Engineer: The target is a histidine phosphatase family protein from Collinsella: MIVELVRHGATRGTAARRYEGAGSDTPLSEEGARRLEGMDADPSVTVVYTSGMVRCSQTASILFPAARQVVVSGLREMAFGAFEGKSFADLADDASYRAWVEGGCTAPCPGGEDQAGFVRRTVEAFRALADERMRAGDARCVVVAHAGTVRAVASELARPAVAYFDANTPPAGRWTFSWDGAHLAVLGRPERGGGAL

The starting design is a 90-residue minibinder: SIRELIEDIANRVEAKSQLRAFFEEFARRLGIKLDSVSYRQFARMVNAYLKGDKEKAFEWFIIIRFPSLGEDEEEDVEFVFGGSVDEEED

Predicted complex (target, then binder):
């Protein structure tokens, strides 16, 4: 089965380098929406799966205008808790943030998720979706989600392993994989400095 | 601590040709998969430290962990021992 993973378009927080996780239901910026509208939409896609966050729904509406949207909440970004909406510069003197970073970013964000729990629930949600769609005989499964979601799924399930710089997904960037019931194989990568879906 | 890890690794780099081995050590000491970390961002982190900008080195560590925070950083950087930071070796 073909799987397409698309990162949502840019928000105002994208340009400002803010932590935007499950606790931040921020919309696309005007520039982010305009850039998506300049890309080729795919009206042949009839169903798209999103995290349910508004930035994903807006992206899906622009790129897949004929598609029904189905929410898979387990595909939402990591919950950053107390760090939501703040940049590294905003947090530079925050004692909680400094402690979290000094521990390697693996502990739970205060009021948020830890990285291991984020990866586990995201991969479980993706695997459940992919298995269900493959059993239904779907030729194609199109997902609009987040940078962390795409990275978690690609890092855990791609064989051969996805190289780190290829795991970076720019706004509106698209990965294309084949799903065999156990692993992903890369068929297409997002373009740098793009204009591609 | 991460500051101690960065300091220990960076202070042992004497040439660009050593960066690959230290990158592998960095991933191992973090307990993360090598293919889940960027060699180029690691090299930028080490280079920032060696230039005396320890806070920039720490910012590069954050970008290594959360790459979406550094998406607009595409310029070439000259390595303190010569050559481009973005090239693994010659």
């Amino acid at each position: 089965m073909i799987v397409e993973l698309v990162r949502h378009g840019a928000t105002r927080g994208t340009a400002a380098r803010r932590y935007e996780g499950a606790g931040s239901d921020t919309p696309l910026s005007e520039e982010g929406a305009r850039r998506l509208e300049g890309m080729d939409a795919d009206p042949s896609v009839t169903v798209v799966y999103t995290s349910g966050m508004v930035r994903c729904s807006q992206t899906a509406s622009i790129l897949f205008p004929a598609a029904r949207q189905v929410v898979v909440s387990g595909l939402r970004e990591m919950a950053f808790g107390a760090f939501e909406g703040k940049s590294f510069a905003d947090l530079a003197d925050d004692a909680s943030y400094r402690a979290w970073v000094e521990g390697g970013c693996t502990a739970p964000c205060p009021g948020g998720e830890d990285q291991a729990g984020f990866v586990r629930r995201t991969v479980e949600a993706f695997r459940a979706l992919a298995d269900e769609r493959m059993r239904a005989g779907d030729a194609r499964c199109v997902v609009v989600a987040h940078a962390g979601t795409v990275r978690a799924v690609a890092s855990e399930l791609a064989r051969p392993a996805v190289a780190y710089f290829d795991a970076n997904t720019p706004p509106a960037g698209r990965w294309t994989f084949s799903w065999d019931g156990a692993h992903l194989a890369v068929l297409g990568r997002p373009e740098r400095g793009g204009g591609a879906l | 601590s991460i500051r101690e890890l960065i300091e220990d690794i960076a202070n042992r780099v004497e040439a660009k040709s050593q960066l690959r081995a230290f990158f592998e050590e960095f991933a191992r000491r973090l307990g993360i998969k090598l293919d889940s970390v960027s060699y180029r961002q690691f090299a930028r982190m080490v280079n920032a430290y060696l230039k005396g900008d320890k806070e920039k080195a720490f910012e590069w560590f954050i970008i290594i962990r959360f790459p979406s925070l550094g998406e607009d950083e595409e310029e070439d950087v000259e390595f303190v021992f010569g050559g481009s930071v973005d090239e693994e070796e010659d």

How does it sit?

Analyst: All structures and binding outcomes here are computed predictions, not measurements. The binder's fourth helix lays Phe58, Phe61 and Ile62 across a patch formed by target Phe88, Val101 and Gly104, and binder Phe66 follows against target Phe80 and Trp100. The binder's first three residues hydrogen-bond to target Glu102, while its Glu71 and Glu73 pair with target Arg7 and Arg17.

Engineer: Is Phe61→Asn with Arg65→Glu beneficial for binding?

Analyst: No, it is predicted to be highly detrimental. In the baseline, Phe61 rests on target Val101 and Gly104, and Arg65 hydrogen-bonds to target Gly104 and Gln115. The mutant cannot be placed reliably; either the lost ring or the reversed charge could be responsible.

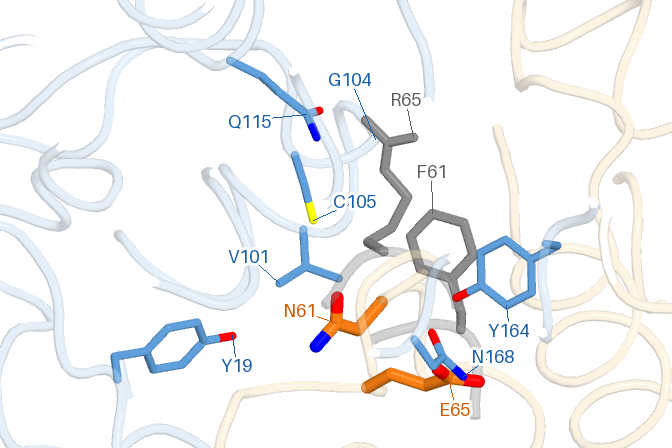
Phe61→Asn and Arg65→Glu overlaid on the baseline pose near target Val101, Gly104 and Gln115, with old side chains gray, new ones orange and target residues blue. The close-ups each come from a single predicted structure, whose polar contacts are dashed; the text goes by what most predictions agree on, which may be fewer bonds.

Engineer: Is Lys33→His with Gln41→Leu an upgrade or a downgrade?

Analyst: Neither; it is a predicted sideways move. Binder loop residue 33 loses its salt bridge to target Glu156, while Leu41 grazes target Phe165. The bridge may be dispensable, or offset by new contacts such as binder Ser38 against Phe165.

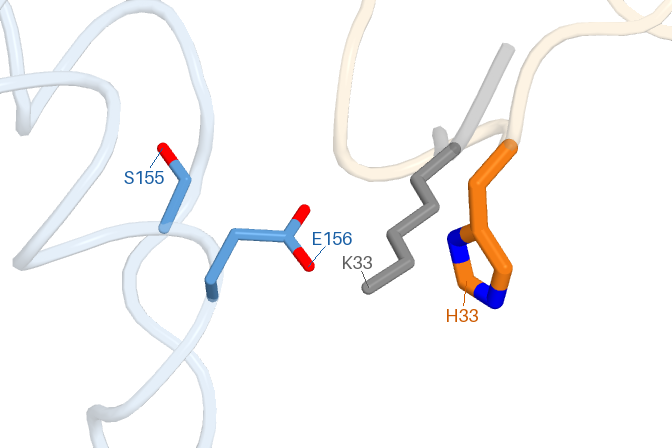
Lys33→His beside target Ser155 and Glu156.

Engineer: Does Ile62→Val bind more tightly than the baseline?

Analyst: Yes, it is predicted to, and it becomes the baseline. Valine, one carbon smaller, meets the same target residues, Phe88 and Val101. It may fit more comfortably, though those contacts alone don't explain the gain. Binder Arg40 also no longer sits near the like-charged target Arg192.

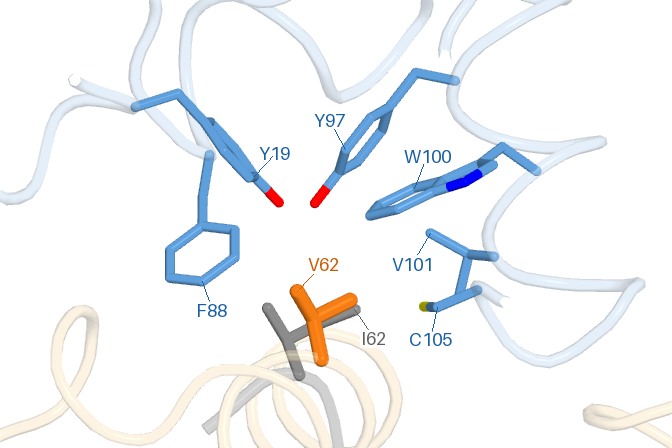
Ile62→Val beside target Phe88 and Val101.

Engineer: Does Ser36→Phe with Val62→Tyr help?

Analyst: No, predicted binding suffers badly. Baseline Ser36, in a loop, only brushes target Tyr164, whereas Val62 nestles against Phe88 and Val101. No dependable pose emerges. Tyrosine may overcrowd that patch, but the two mutations cannot be separated.

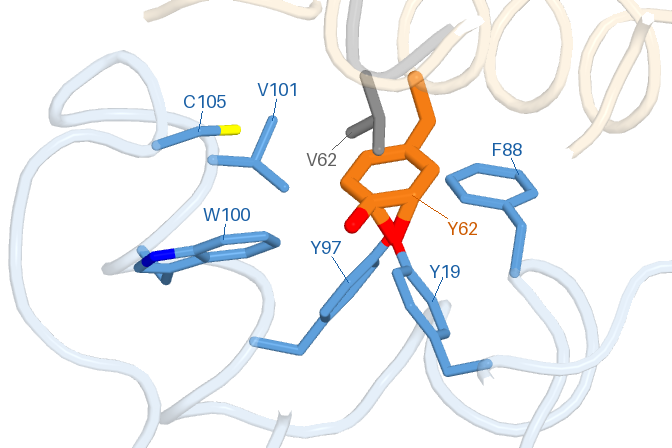
Val62→Tyr among target Phe88, Tyr97 and Val101.

Engineer: Is Pro67→His a step up or down?

Analyst: A predicted step down. Proline, in the binder's fifth helix, sits against target Arg151, Tyr164 and Asn168. Histidine keeps Tyr164 but trades the others for Phe165, and binder Ile63 and Leu69 leave target Phe88. Proline's compact, rigid ring may position this whole stretch.

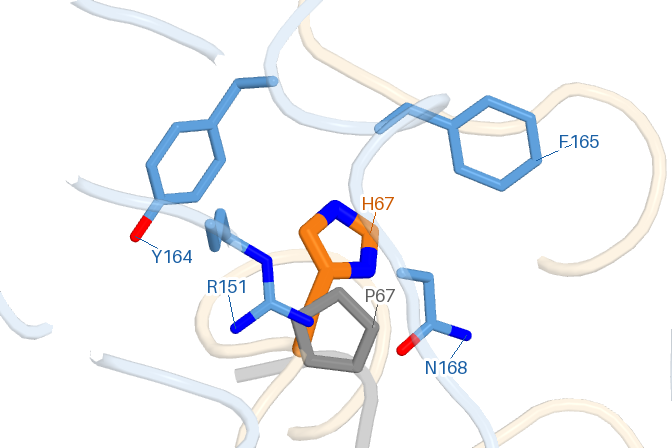
Pro67→His near target Arg151, Tyr164, Phe165 and Asn168.

Engineer: Does Arg3→Trp tighten binding?

Analyst: No, computed binding is weaker. Arg3, in the first helix, holds target Glu102 through a salt bridge and a backbone hydrogen bond. Tryptophan hardly reaches Glu102, and binder Ser1 loses its bond there too, suggesting that the bulky ring unsettles the N-terminus.

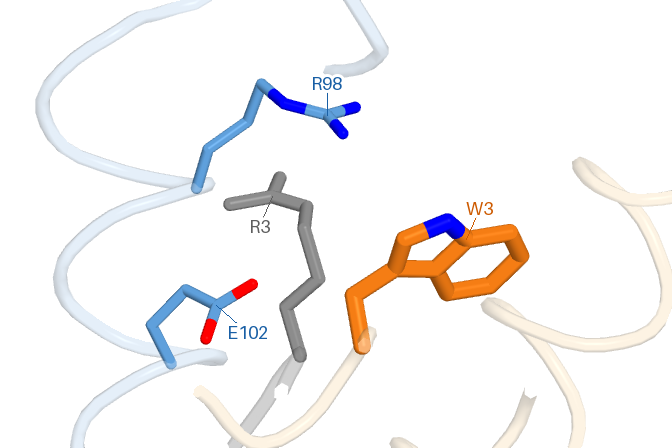
Arg3→Trp beside target Arg98 and Glu102.

Engineer: Can Arg3→His be regarded as beneficial?

Analyst: No, it is predicted to be inconsequential. Histidine keeps the backbone bond to target Glu102. It gives up the salt bridge but also removes a positive charge near target Arg98, and those effects may cancel.

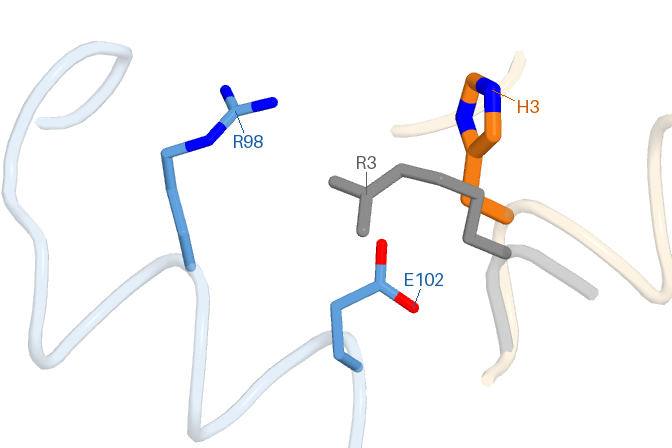
Arg3→His beside target Arg98 and Glu102.

Engineer: Is Glu4→Lys with Val62→Phe an upgrade or a downgrade?

Analyst: A large predicted downgrade, with no trustworthy pose. Binder Glu4 has no lasting target contact, so suspicion falls on forcing a ring into valine's place against target Phe88 and Val101. The charge reversal could still contribute.

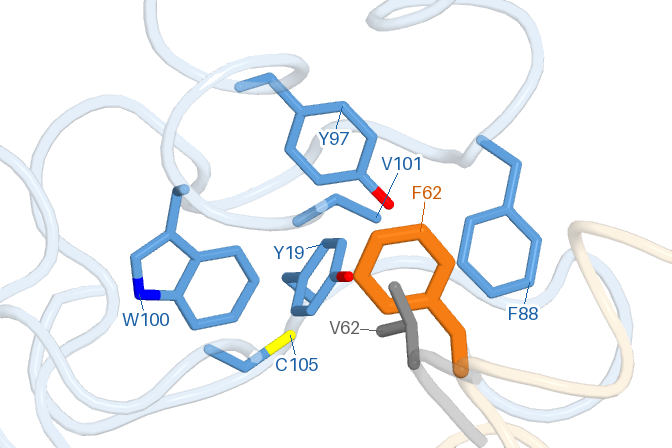
Val62→Phe among target Phe88, Trp100 and Val101.

Engineer: Does the mutant with Glu59→Lys and Leu69→Phe bind more tightly?

Analyst: No, modelled binding is far weaker. Binder residue 59 still leans on target Phe88. In the fifth helix, Phe69 keeps leucine's contacts with target Tyr19 and Phe88 and adds Arg17, while binder Ile63 loses Phe88. Lysine may suit this arginine-bearing surface poorly, or the larger ring may disturb the packing.

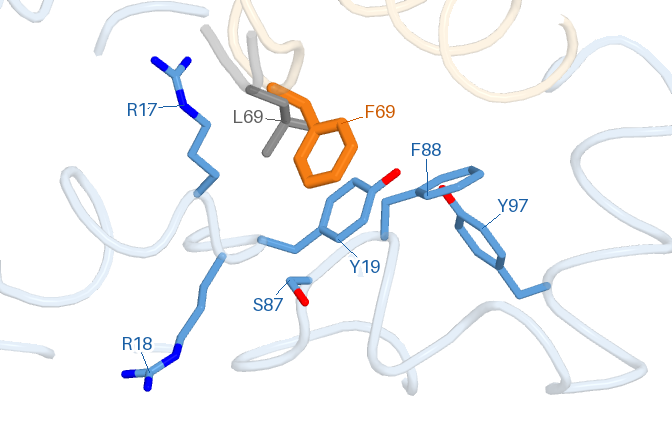
Leu69→Phe near target Arg17, Tyr19 and Phe88.

Engineer: Is Phe61→Arg with Glu73→Pro beneficial?

Analyst: No, it is expected to be very detrimental. Arg61 swaps packing on target Gly104 and Cys105 for a salt bridge to Glu102, and loop residue 73 loses its bridge to target Arg17. The binder shifts and its Ser1 and Ile2 lose contacts, so the new charge pair apparently cannot compensate.

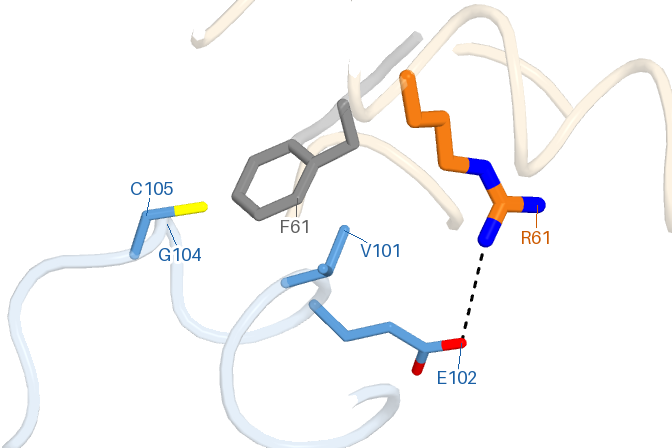
Phe61→Arg near target Glu102, Gly104 and Cys105.

Engineer: Is Arg3→Gln with Asp72→Gly an upgrade or a downgrade?

Analyst: A predicted upgrade, and both mutations enter the baseline. Gln3 loses the salt bridge but lies against target Glu102 and keeps the backbone bond, without placing a like charge near target Arg98, which binder Phe58 now contacts. Gly72 drops a marginal loop contact with target Arg17. Either mutation could supply the gain.

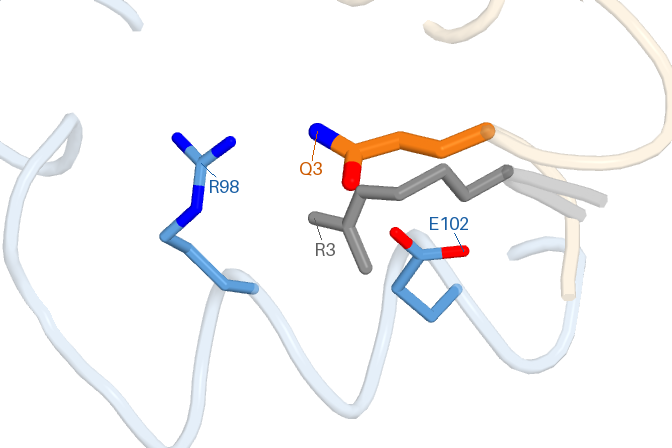
Arg3→Gln beside target Arg98 and Glu102.

Engineer: Does Ile2→Tyr with Ile64→Gln bind more tightly than that?

Analyst: No, predicted binding is much weaker. Tyr2 loses isoleucine's backbone-to-backbone bond with target Glu102 and its packing on Gly104, and binder Ser1 also loses its Glu102 bond. In the fourth helix, residue 64 loses a backbone bond to target Tyr164. New contacts with target Tyr164 and Phe165 seem insufficient replacements.

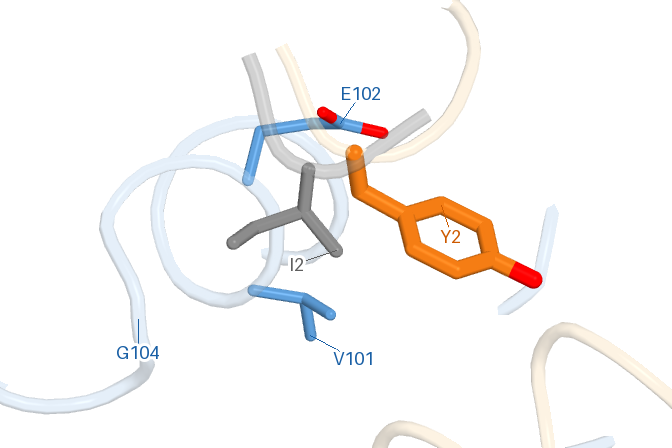
Ile2→Tyr near target Val101, Glu102 and Gly104.

Engineer: Does Ser36→Gln with Phe58→Leu benefit binding?

Analyst: Yes, it is predicted to, and this mutant becomes the baseline. Where serine only skims the target, Gln36 hydrogen-bonds to Ser155 and makes a backbone bond with Arg151. Leu58 keeps target Phe88 and Val101 while releasing Arg98 and Glu102, and binder Gln41 gains a bond to target Tyr164. Longer polar reach, trimmer hydrophobic packing or both may help.

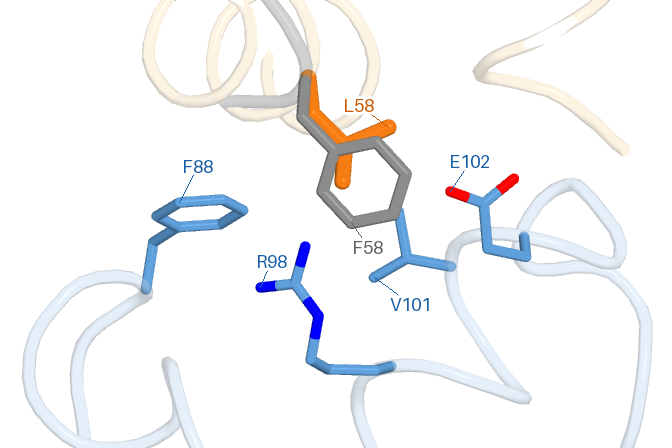
Phe58→Leu near target Phe88, Arg98, Val101 and Glu102.

Engineer: Is Val62→Phe with Gly72→Leu a step up or down?

Analyst: A steep predicted step down. Valine's packing on target Phe88 and Val101 gives way to a complex too uncertain to interpret. Crowding at binder position 62 is again plausible, although leucine might also hinder the loop near target Arg17.

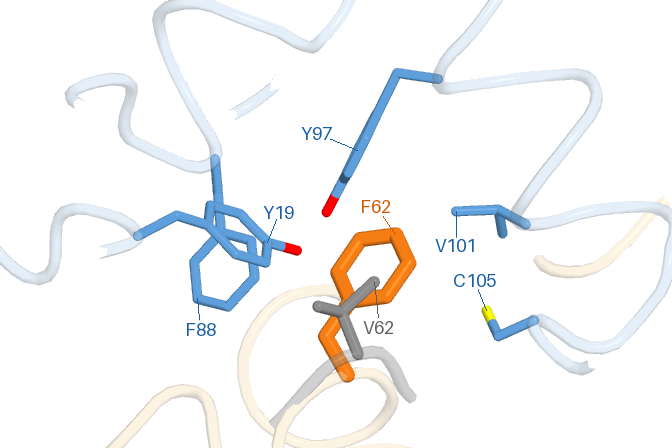
Val62→Phe among target Phe88, Tyr97 and Val101.

Engineer: Does Glu59→Val hold the target more tightly?

Analyst: No, expected binding is weaker. In this baseline, Glu59 both rests on target Phe88 and forms a salt bridge with Arg17. Valine preserves only the packing, which suggests the negative charge matters. Binder Ser38 and Gln41 also lose their contacts with target Tyr164.

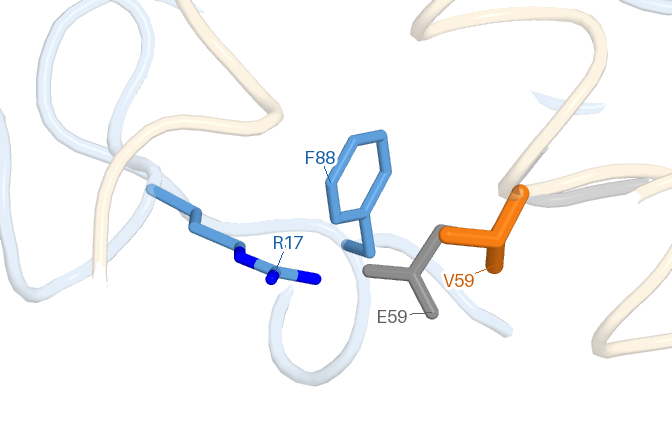
Glu59→Val beside target Arg17 and Phe88.

Engineer: Is Phe66→Gly with Leu69→Glu beneficial?

Analyst: No, it is predicted to be severely detrimental. Loop residue Phe66 fits against target Met78, Phe80, Trp100 and Cys105, a hydrophobic cluster that glycine has no side chain to fill. Glu69 exchanges target Tyr19 for a salt bridge to Arg7. The pose moves and binder Gln36 loses its bonds; both mutations may contribute.

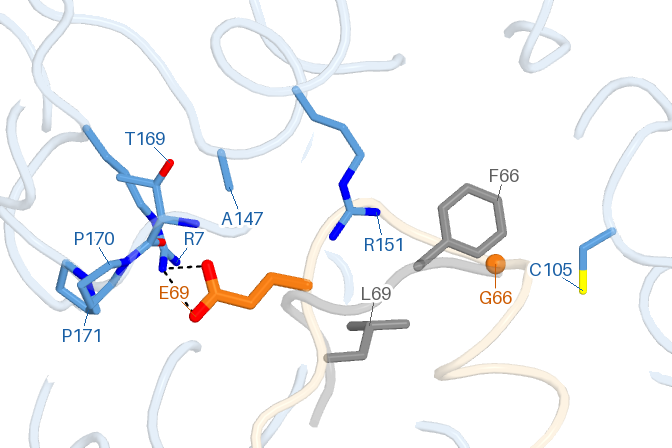
Phe66→Gly and Leu69→Glu near target Arg7, Cys105 and Arg151, with the old binder overlaid on the new pose.

Engineer: Which design comes out best overall?

Analyst: The one carrying Arg3→Gln, Ser36→Gln, Phe58→Leu, Ile62→Val and Asp72→Gly. Its interface is modelled with confidence, and its predicted binding is far better than the starting design's. Its sequence is: SIQELIEDIANRVEAKSQLRAFFEEFARRLGIKLDQVSYRQFARMVNAYLKGDKEKALEWFVIIRFPSLGEGEEEDVEFVFGGSVDEEED

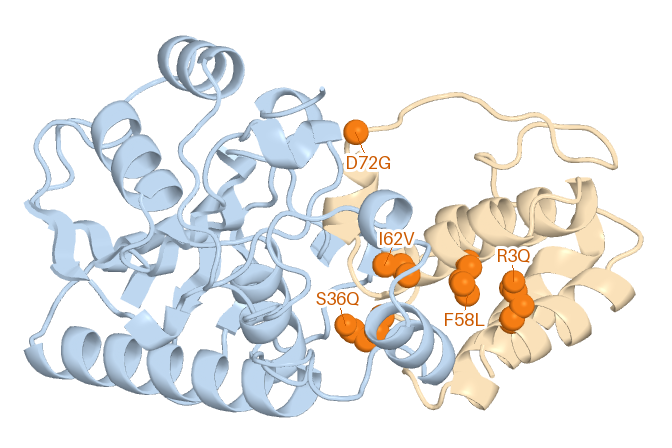
The final complex, with the target pale blue, the binder pale orange and side chains that differ from the start as orange spheres.

Engineer: What does this target want from a binder?

Analyst: The predictions favor modest hydrophobic side chains against target Phe88 and Val101: valine at binder position 62 and, less certainly, leucine at 58. They favor keeping binder Pro67 and an acidic residue at 59 facing target Arg17. Binder Ile2, Phe61, Arg65, Phe66 and Leu69 also look worth keeping, though that evidence comes from paired mutations.

At the edges, they favor preserving the backbone bonds to target Glu102, with glutamine or histidine acceptable at binder position 3, and possibly glutamine at 36 reaching target Ser155. They argue against aromatic rings at 62, tryptophan at 3, and giving up hydrophobic packing for a new salt bridge.